Our target is a bacterial FAS1-like dehydratase domain-containing protein, with this sequence: MTTPLDAVHERVSSTVGTREHRDLGSIRPDEAVAFARACAEADPRYLDPDRPDFAVHPLYVPSLLRGPSGADDDAYRTDGMFADEVPGTSGLDVRLMAGGQDIEFHRRPPLGERIEVDRTVARVEWKGSGDARFLLITVVKTYRASAAGALATVTERFIVR

Our starting design is a minibinder of 63 residues: MSSNETPQEVLERVKERMEKARAEYVKKLKKHPDDEELKQEFKDAMKVFAEAIGLFLSDLLKV

Predicted structure:
């Protein structure tokens, strides 16, 4: 008998190694400033687009998939999580928890270039034992700019129970 | 006024700000557990940080 966790395991395992690509558009200075202000950023390099040393906040690019500036309100679940945050869980009676995130920063995000992301499920692992077992799903997101190349690599772990 | 912070150092600073803000809201909510305006304010503030650091909003809202 297939449990919801077995169904998630089957669905997600079939996608391991497959790249999902999205075009995130280009970064506008006003939106980058709004993001920095929302993070309570005080460094004027992130707040004043007229400065010669103006820079896009390093966390803005990873945020584009999660924030309302990059998605409509209907992309959020009622609990406030993105609907597509954890692959293979749609429509199943499971609990979702964040298992941690690592970000490797490669290059500062440029203005005016197209930003793209590739998402890949790297691993699906059973953890624990018996009735207490759960899934650990590892997802890798690679953000790139059209001319500048790699910007950041985000590795996220999700716990499904 | 600006430093030569690495992006990783910026990430850690934002995490610290989130943890401090969250702790303050949790403290207020313990004193006023039925305050719906405070609950909404907490949610709005945590949504910003969830977007910034890639956290689940539901995890941040647990008290």
């Amino acid at each position: 008998m297939t449990t919801p966790l077995d169904a998630v395991h089957e669905r997600v395992s079939s996608t391991v190694g497959t790249r999902e690509h999205r075009d995130l558009g280009s970064i506008r200075p006003d939106e980058a400033v709004a993001f920095a202000r929302a993070c309570a950023e005080a460094d004027p390099r992130y707040l004043d687009p007229d400065r010669p040393d103006f820079a896009v906040h390093p966390l803005y690019v990873p945020s584009l998939l999660r924030g309302p500036s990059g998605a409509d309100d209907d992309a959020y679940r009622t609990d406030g999580m993105f609907a597509d945050e954890v692959p293979g869980t749609s429509g199943l009676d499971v609990r979702l928890m964040a298992g941690g995130q690592d970000i490797e920063f490669h290059r500062r995000p440029p203005l005016g270039e197209r930003i793209e992301v590739d998402r890949t499920v790297a691993r699906v692992e059973w953890k624990g034992s018996g009735d207490a077992r759960f899934l650990l799903i590892t997802v890798v997101k690679t953000y790139r700019a059209s001319a500048a190349g790699a910007l950041a690599t985000v590795t996220e772990r999700f716990i499904v129970r | 006024m600006s430093s030569n912070e690495t992006p990783q150092e910026v990430l850690e600073r934002v995490k610290e700000r989130m943890e401090k803000a969250r702790a303050e809201y949790v403290k207020k909510l313990k004193k006023h557990p039925d305050d719906e305006e405070l609950k909404q304010e907490f949610k709005d503030a945590m949504k910003v940080f969830a977007e910034a650091i890639g956290l689940f909003l539901s995890d941040l809202l647990k008290v």

The site on the target offers nonpolar surface at F35, A38, C39, P58, L59 and F105, along with a long loop that carries Y76 and the acidic D73 and D79. The binder meets it mainly with two helices, followed by a short loop and the start of a third helix. Every structure and outcome we discuss is computed, and none is measured. We compare each mutant with the best design so far, which we call the template.

We begin with F56N, which is predicted to render the binder more potent. In the loop after helix 2, the phenylalanine lies against the target's M81, L96, M97, A98 and F158. Asparagine instead rests on the target's G80 and hydrogen-bonds to the backbone of D79, while the binder's Q40 and K43 gain contacts with target D73. A closer fit to the long loop seems to outweigh the lost nonpolar contact. This mutant becomes the template.

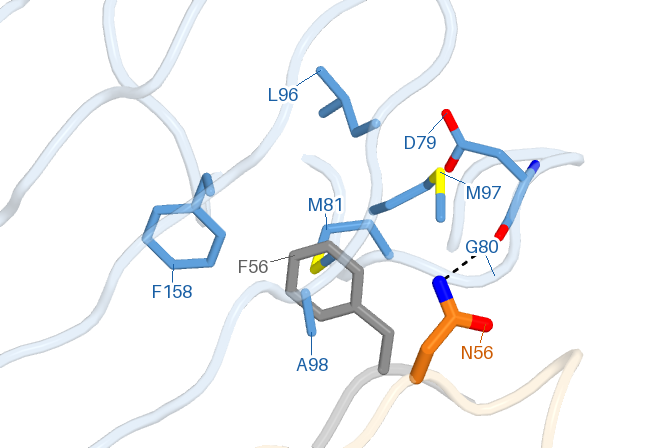
F56N, with the old side chain in gray, the new one in orange, and target residues including D79, G80, M81 and L96 in blue. The close-ups each come from a single predicted structure, whose polar contacts are dashed; some don't hold up in repeat predictions, and the text doesn't count them.

Judged against the template, the K47S mutant's predicted hold on the target is looser. This lysine in helix 2 forms a salt bridge with the target's D73, hydrogen-bonds to the backbone of A71 and leans on Y76. Serine, short and uncharged, keeps no lasting contact, and the binder's Q40 and K43 also let go of D73. We keep the lysine.

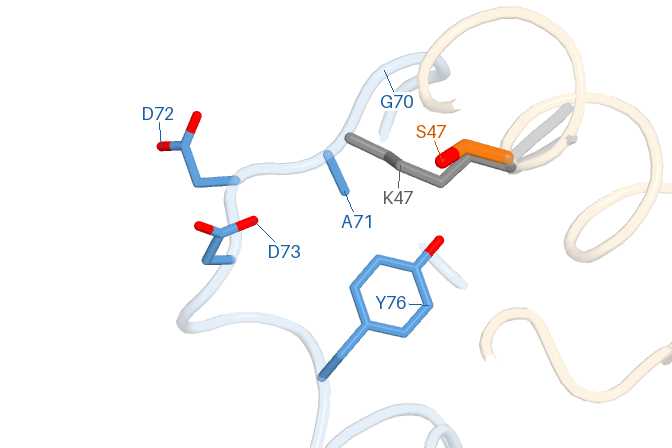
K47S, shown with the target's A71, D73 and Y76.

Introducing R17N into the binder raises its predicted affinity. The arginine in helix 1 contacts the target's A40 and forms a salt bridge with E41. Asparagine gives up that bridge but hydrogen-bonds to the backbones of both C39 and A40, and the binder's V14 now reaches C39. The shorter side chain may let the helix settle more snugly. R17N joins F56N in the template.

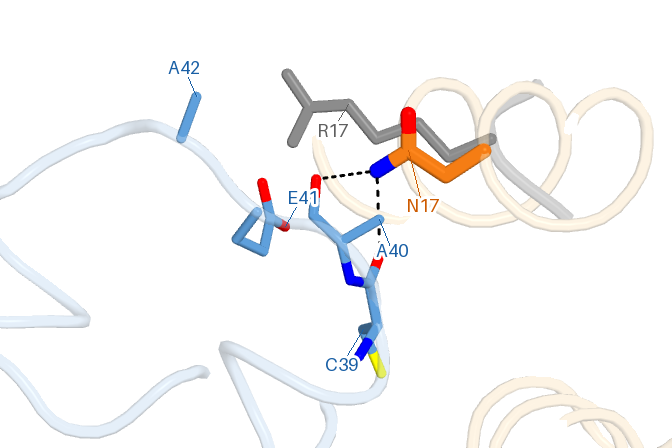
R17N beside the target's C39, A40 and E41.

D44L, in helix 2, is predicted to make the binder less potent. The aspartate sits near a like charge, the target's D73, and leucine removes that pairing while touching target S69. However, the binder's Q40, E51 and I53 each lose a hydrogen bond, which may cost more than the relief is worth. The aspartate stays.

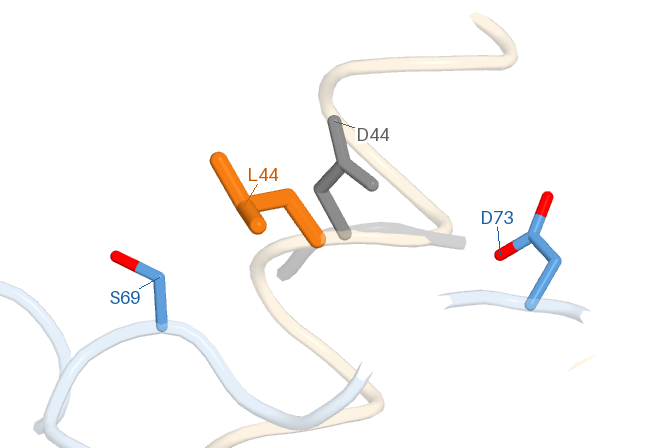
D44L with the target's S69 and D73.

The V14Q mutant has a looser modelled grip than the template. In helix 1, valine nestles against the target's C39 and L59. Glutamine still touches L59 and adds hydrogen bonds to E41 and the C39 backbone, but the binder's N17 loses its contacts with C39 and A40. The new side chain appears to compete with its own neighbour, so we retain valine.

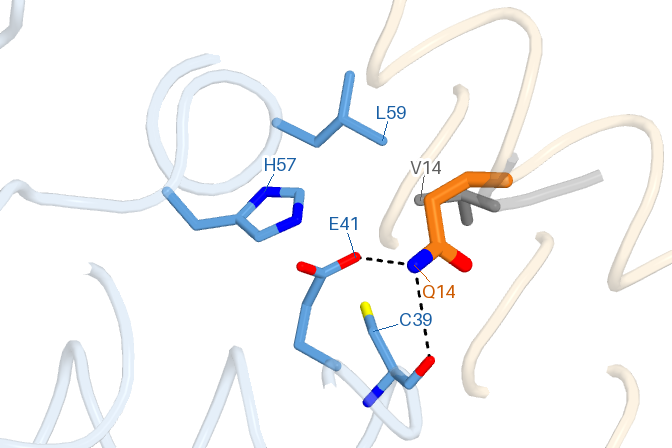
V14Q among the target's C39, E41 and L59.

Introducing Q40E lowers the computed affinity. The binder's glutamine, in helix 2, hydrogen-bonds to the target's D73. Glutamate has nearly the same shape, but it cannot donate that bond and brings a negative charge close to another, which probably explains the result. The template is unchanged.

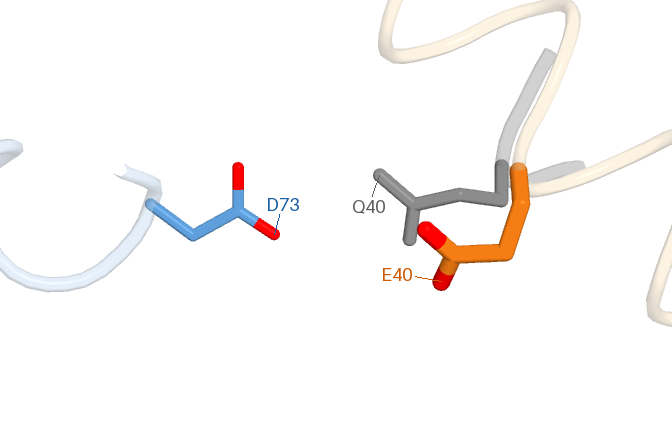
Q40E with the target's D73.

E5Q leaves the binder's predicted potency about where it was. The glutamate, in the opening loop, lies near the target's acidic D43, whereas glutamine has no consistent partner. Removing a like charge seems to matter little out here, and we do not carry the mutation forward.

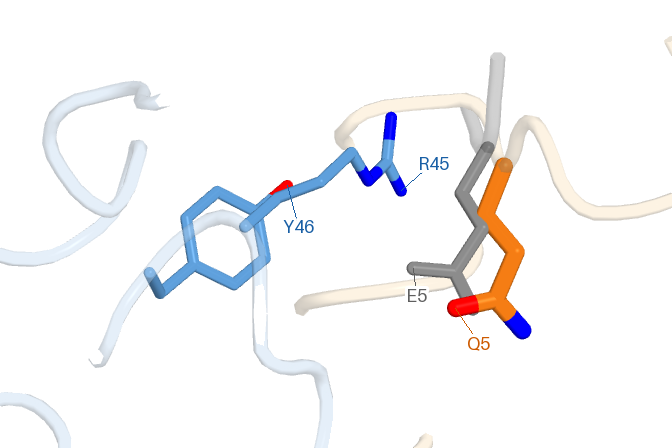
E5Q, shown with the target's R45 and Y46.

Against the template, the V48E mutant's predicted hold is far looser. This valine in helix 2 covers the target's F35 and A38. Glutamate keeps only A38, and the binder's Q40 loses its bond to target D73. The likely problem is the cost of drawing a charge out of water onto a nonpolar patch. Valine remains.

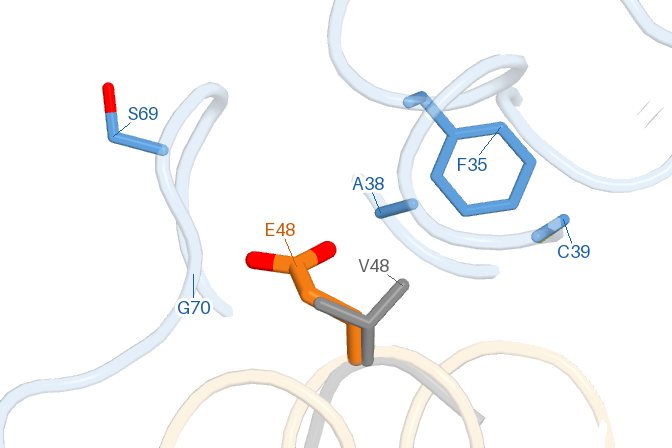
V48E beside the target's F35, A38 and C39.

Putting V10L into helix 1 keeps the expected affinity about the same. Leucine extends beyond the valine's contact with target P58 to reach L59 and F105, while the binder's V14 slips off target C39. Touching more of the target does not necessarily improve a design, and the template stands.

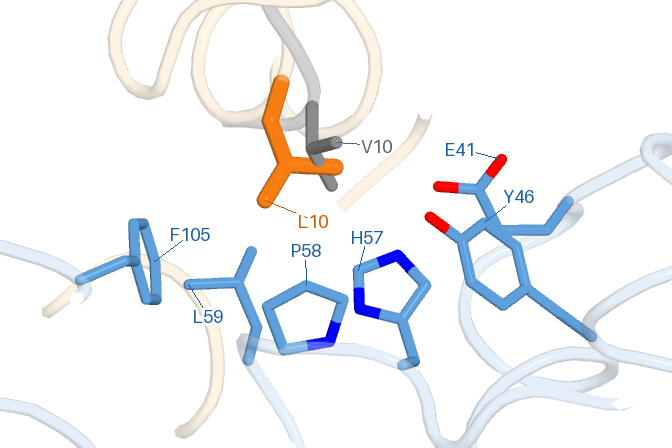
V10L among the target's H57, P58, L59 and F105.

S58K is predicted to render the binder neither more nor less potent. The serine in helix 3 hydrogen-bonds to the target's backbone at D79 and G80, while lysine simply lies against D79. The contacts do not explain why losing those bonds is tolerated. We stay with serine.

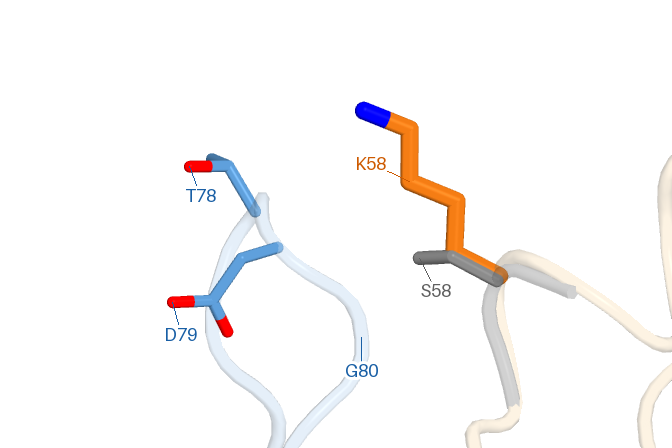
S58K with the target's T78, D79 and G80.

The N17F mutant's modelled hold is about as firm as the template's. Phenylalanine cannot make the asparagine's hydrogen bonds to the target's C39 and A40, but it lies across A40 and E41, and the binder's P7, I53 and N56 pick up contacts. Packing may compensate for the lost bonds. Asparagine stays in the template.

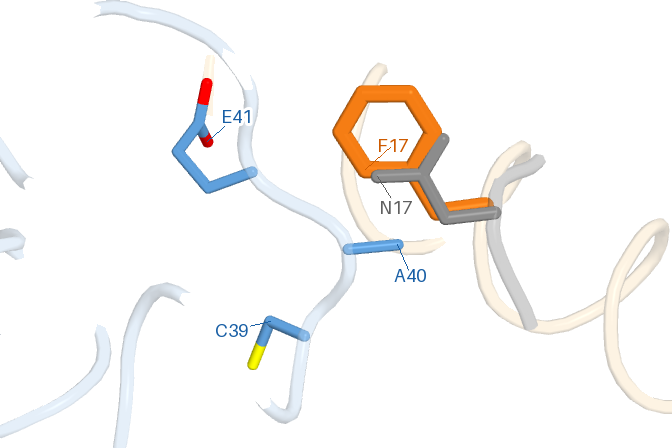
N17F beside the target's C39, A40 and E41.

Introducing F49V lowers the predicted affinity. From helix 2, the phenylalanine reaches the target's C39, and valine seems too short to keep any stable contact. The binder's E51 also loses contacts with target A71 and Y76, though it gains a salt bridge with R66. We set this mutant aside.

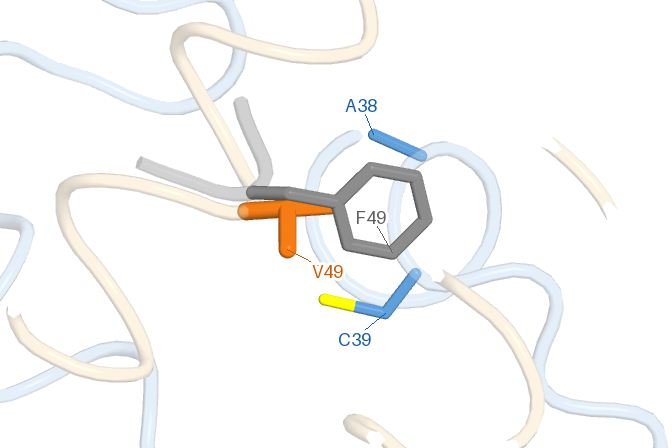
F49V with the target's A38 and C39.

F49W is predicted to make the binder less potent. Tryptophan only grazes the target's A38, giving up the phenylalanine's contact with C39, and the binder's E51 no longer rests on target Y76. A large aromatic ring is apparently not enough unless its shape fits, so phenylalanine stays.

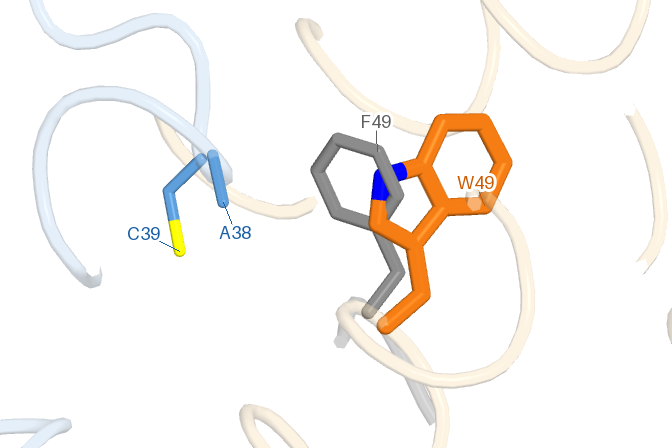
F49W with the target's A38 and C39.

Compared with the template, the N56W mutant's computed hold is looser. Tryptophan reaches the target's M81, L96, M97 and A98, much as the starting phenylalanine does. But the asparagine's hydrogen bond to D79 goes, as does the backbone bond between binder L57 and target G80. Both aromatics rank below asparagine, which suggests that bonding to this loop matters more than covering the nonpolar surface beside it. We keep N56.

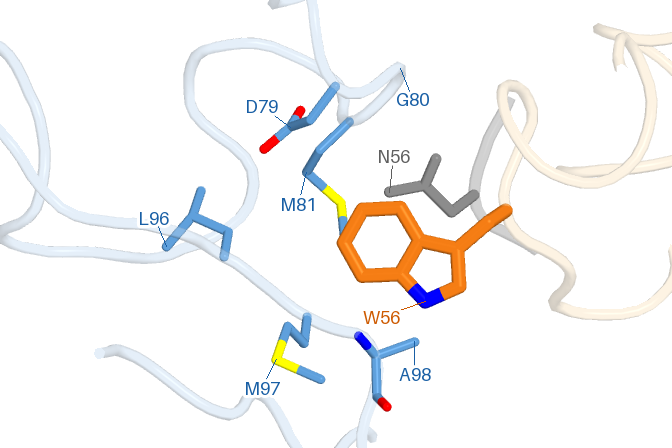
N56W among the target's D79, G80, M81, L96, M97 and A98.

Introducing F49K sharply lowers the predicted affinity. Lysine trades the phenylalanine's contact with target C39 for a hydrogen bond to the backbone of A38, and the binder's E51 and N56 lose contacts with the long loop. A charge is probably poorly accommodated here. Phenylalanine, which outranks valine, tryptophan and lysine alike, remains.

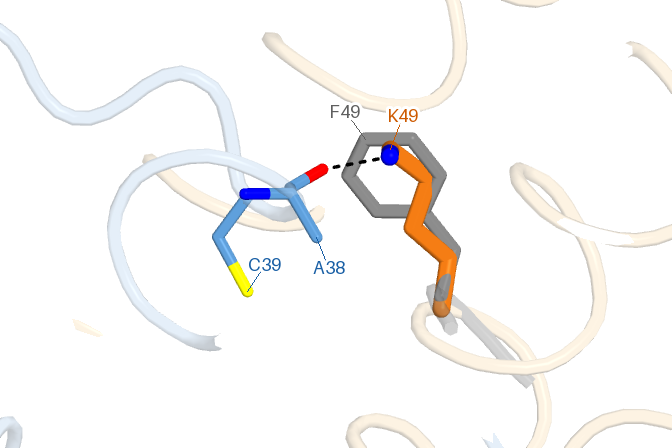
F49K with the target's A38 and C39.

I53Y is predicted to render the binder far less potent. The isoleucine, late in helix 2, hydrogen-bonds through its backbone to the target's Q101. Tyrosine loses that bond and presses on target L59, while the binder's N17 and F49 lose contacts with C39. The bulky ring may push both helices out of their preferred position. We do not keep it.

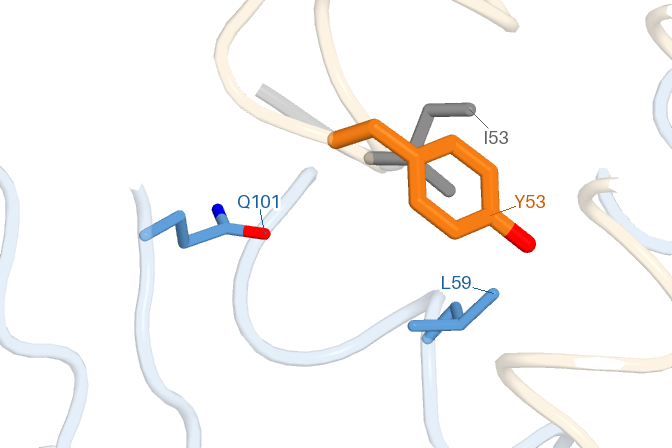
I53Y with the target's L59 and Q101.

The I53S mutant's predicted grip is looser than the template's. Serine merely brushes the target's Q101, without the backbone hydrogen bond, and the binder's E51 and S58 lose bonds to the long loop, although K47 and V48 gain contacts there. Since a larger and a smaller residue both lose the Q101 bond, isoleucine's shape may help to position the backbone. It stays.

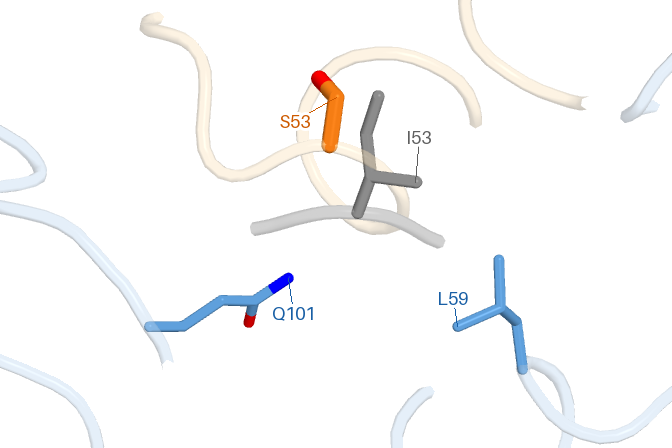
I53S with the target's L59 and Q101.

Introducing E51V greatly raises the predicted affinity. The glutamate in helix 2 lies against the target's R66 and Y76, hydrogen-bonding to Y76 and the backbone of A71. Valine instead tucks against R66, P68 and G70, and its own backbone bonds to R66. Nearby, the binder's Q40 loses its bond to target D73, but D44 is no longer close to that like charge. A compact, uncharged side chain plausibly suits this acidic loop better, and the mutant becomes the template.

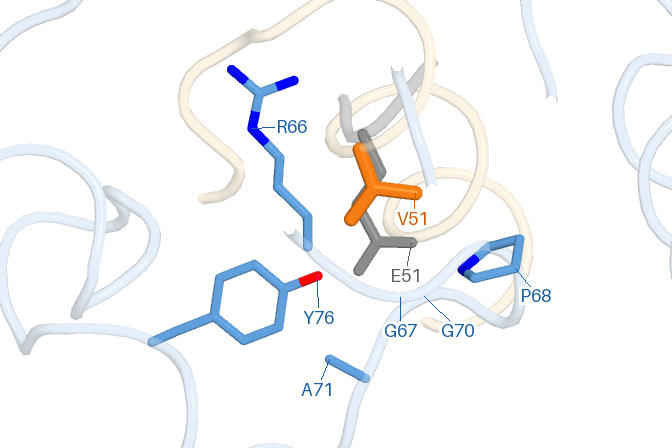
E51V among the target's R66, P68, G70, A71 and Y76.

The best design of the series therefore carries R17N, E51V and F56N. It is predicted to bind far better than the start, and its interface is modelled with confidence. Here is its sequence: MSSNETPQEVLERVKENMEKARAEYVKKLKKHPDDEELKQEFKDAMKVFAVAIGLNLSDLLKV

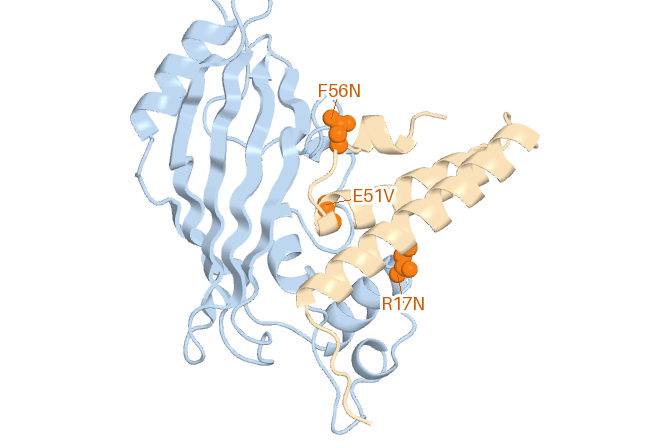
The whole final complex, with the target in pale blue, the binder in pale orange, and the side chains changed by R17N, E51V and F56N as orange spheres.

So what does this target want from a binder? On helix 1, the predictions favor nonpolar side chains facing the target's P58, L59 and C39, with valine at 14 and either valine or leucine at 10. At 17 they favor asparagine, bonding to the target's backbone, over arginine, though phenylalanine does about as well.

On helix 2, they favor a closely fitted nonpolar set: V48 on the target's F35 and A38, F49 on C39, V51 against R66, P68 and G70, and I53 with its backbone bonded to Q101. They also favor the long, positive K47 reaching the target's D73, and the small, polar N56 bonding to the backbone of D79. Binder positions 5 and 58 tolerate the mutations tried.

The predictions argue most strongly against glutamate at 48, lysine at 49 and tyrosine at 53. They also disfavor shrinking 47, 49 or 53, enlarging 49, placing an acid at 40 or leucine at 44, and putting an aromatic ring at 56. Throughout, weigh each new contact against what its neighbours lose.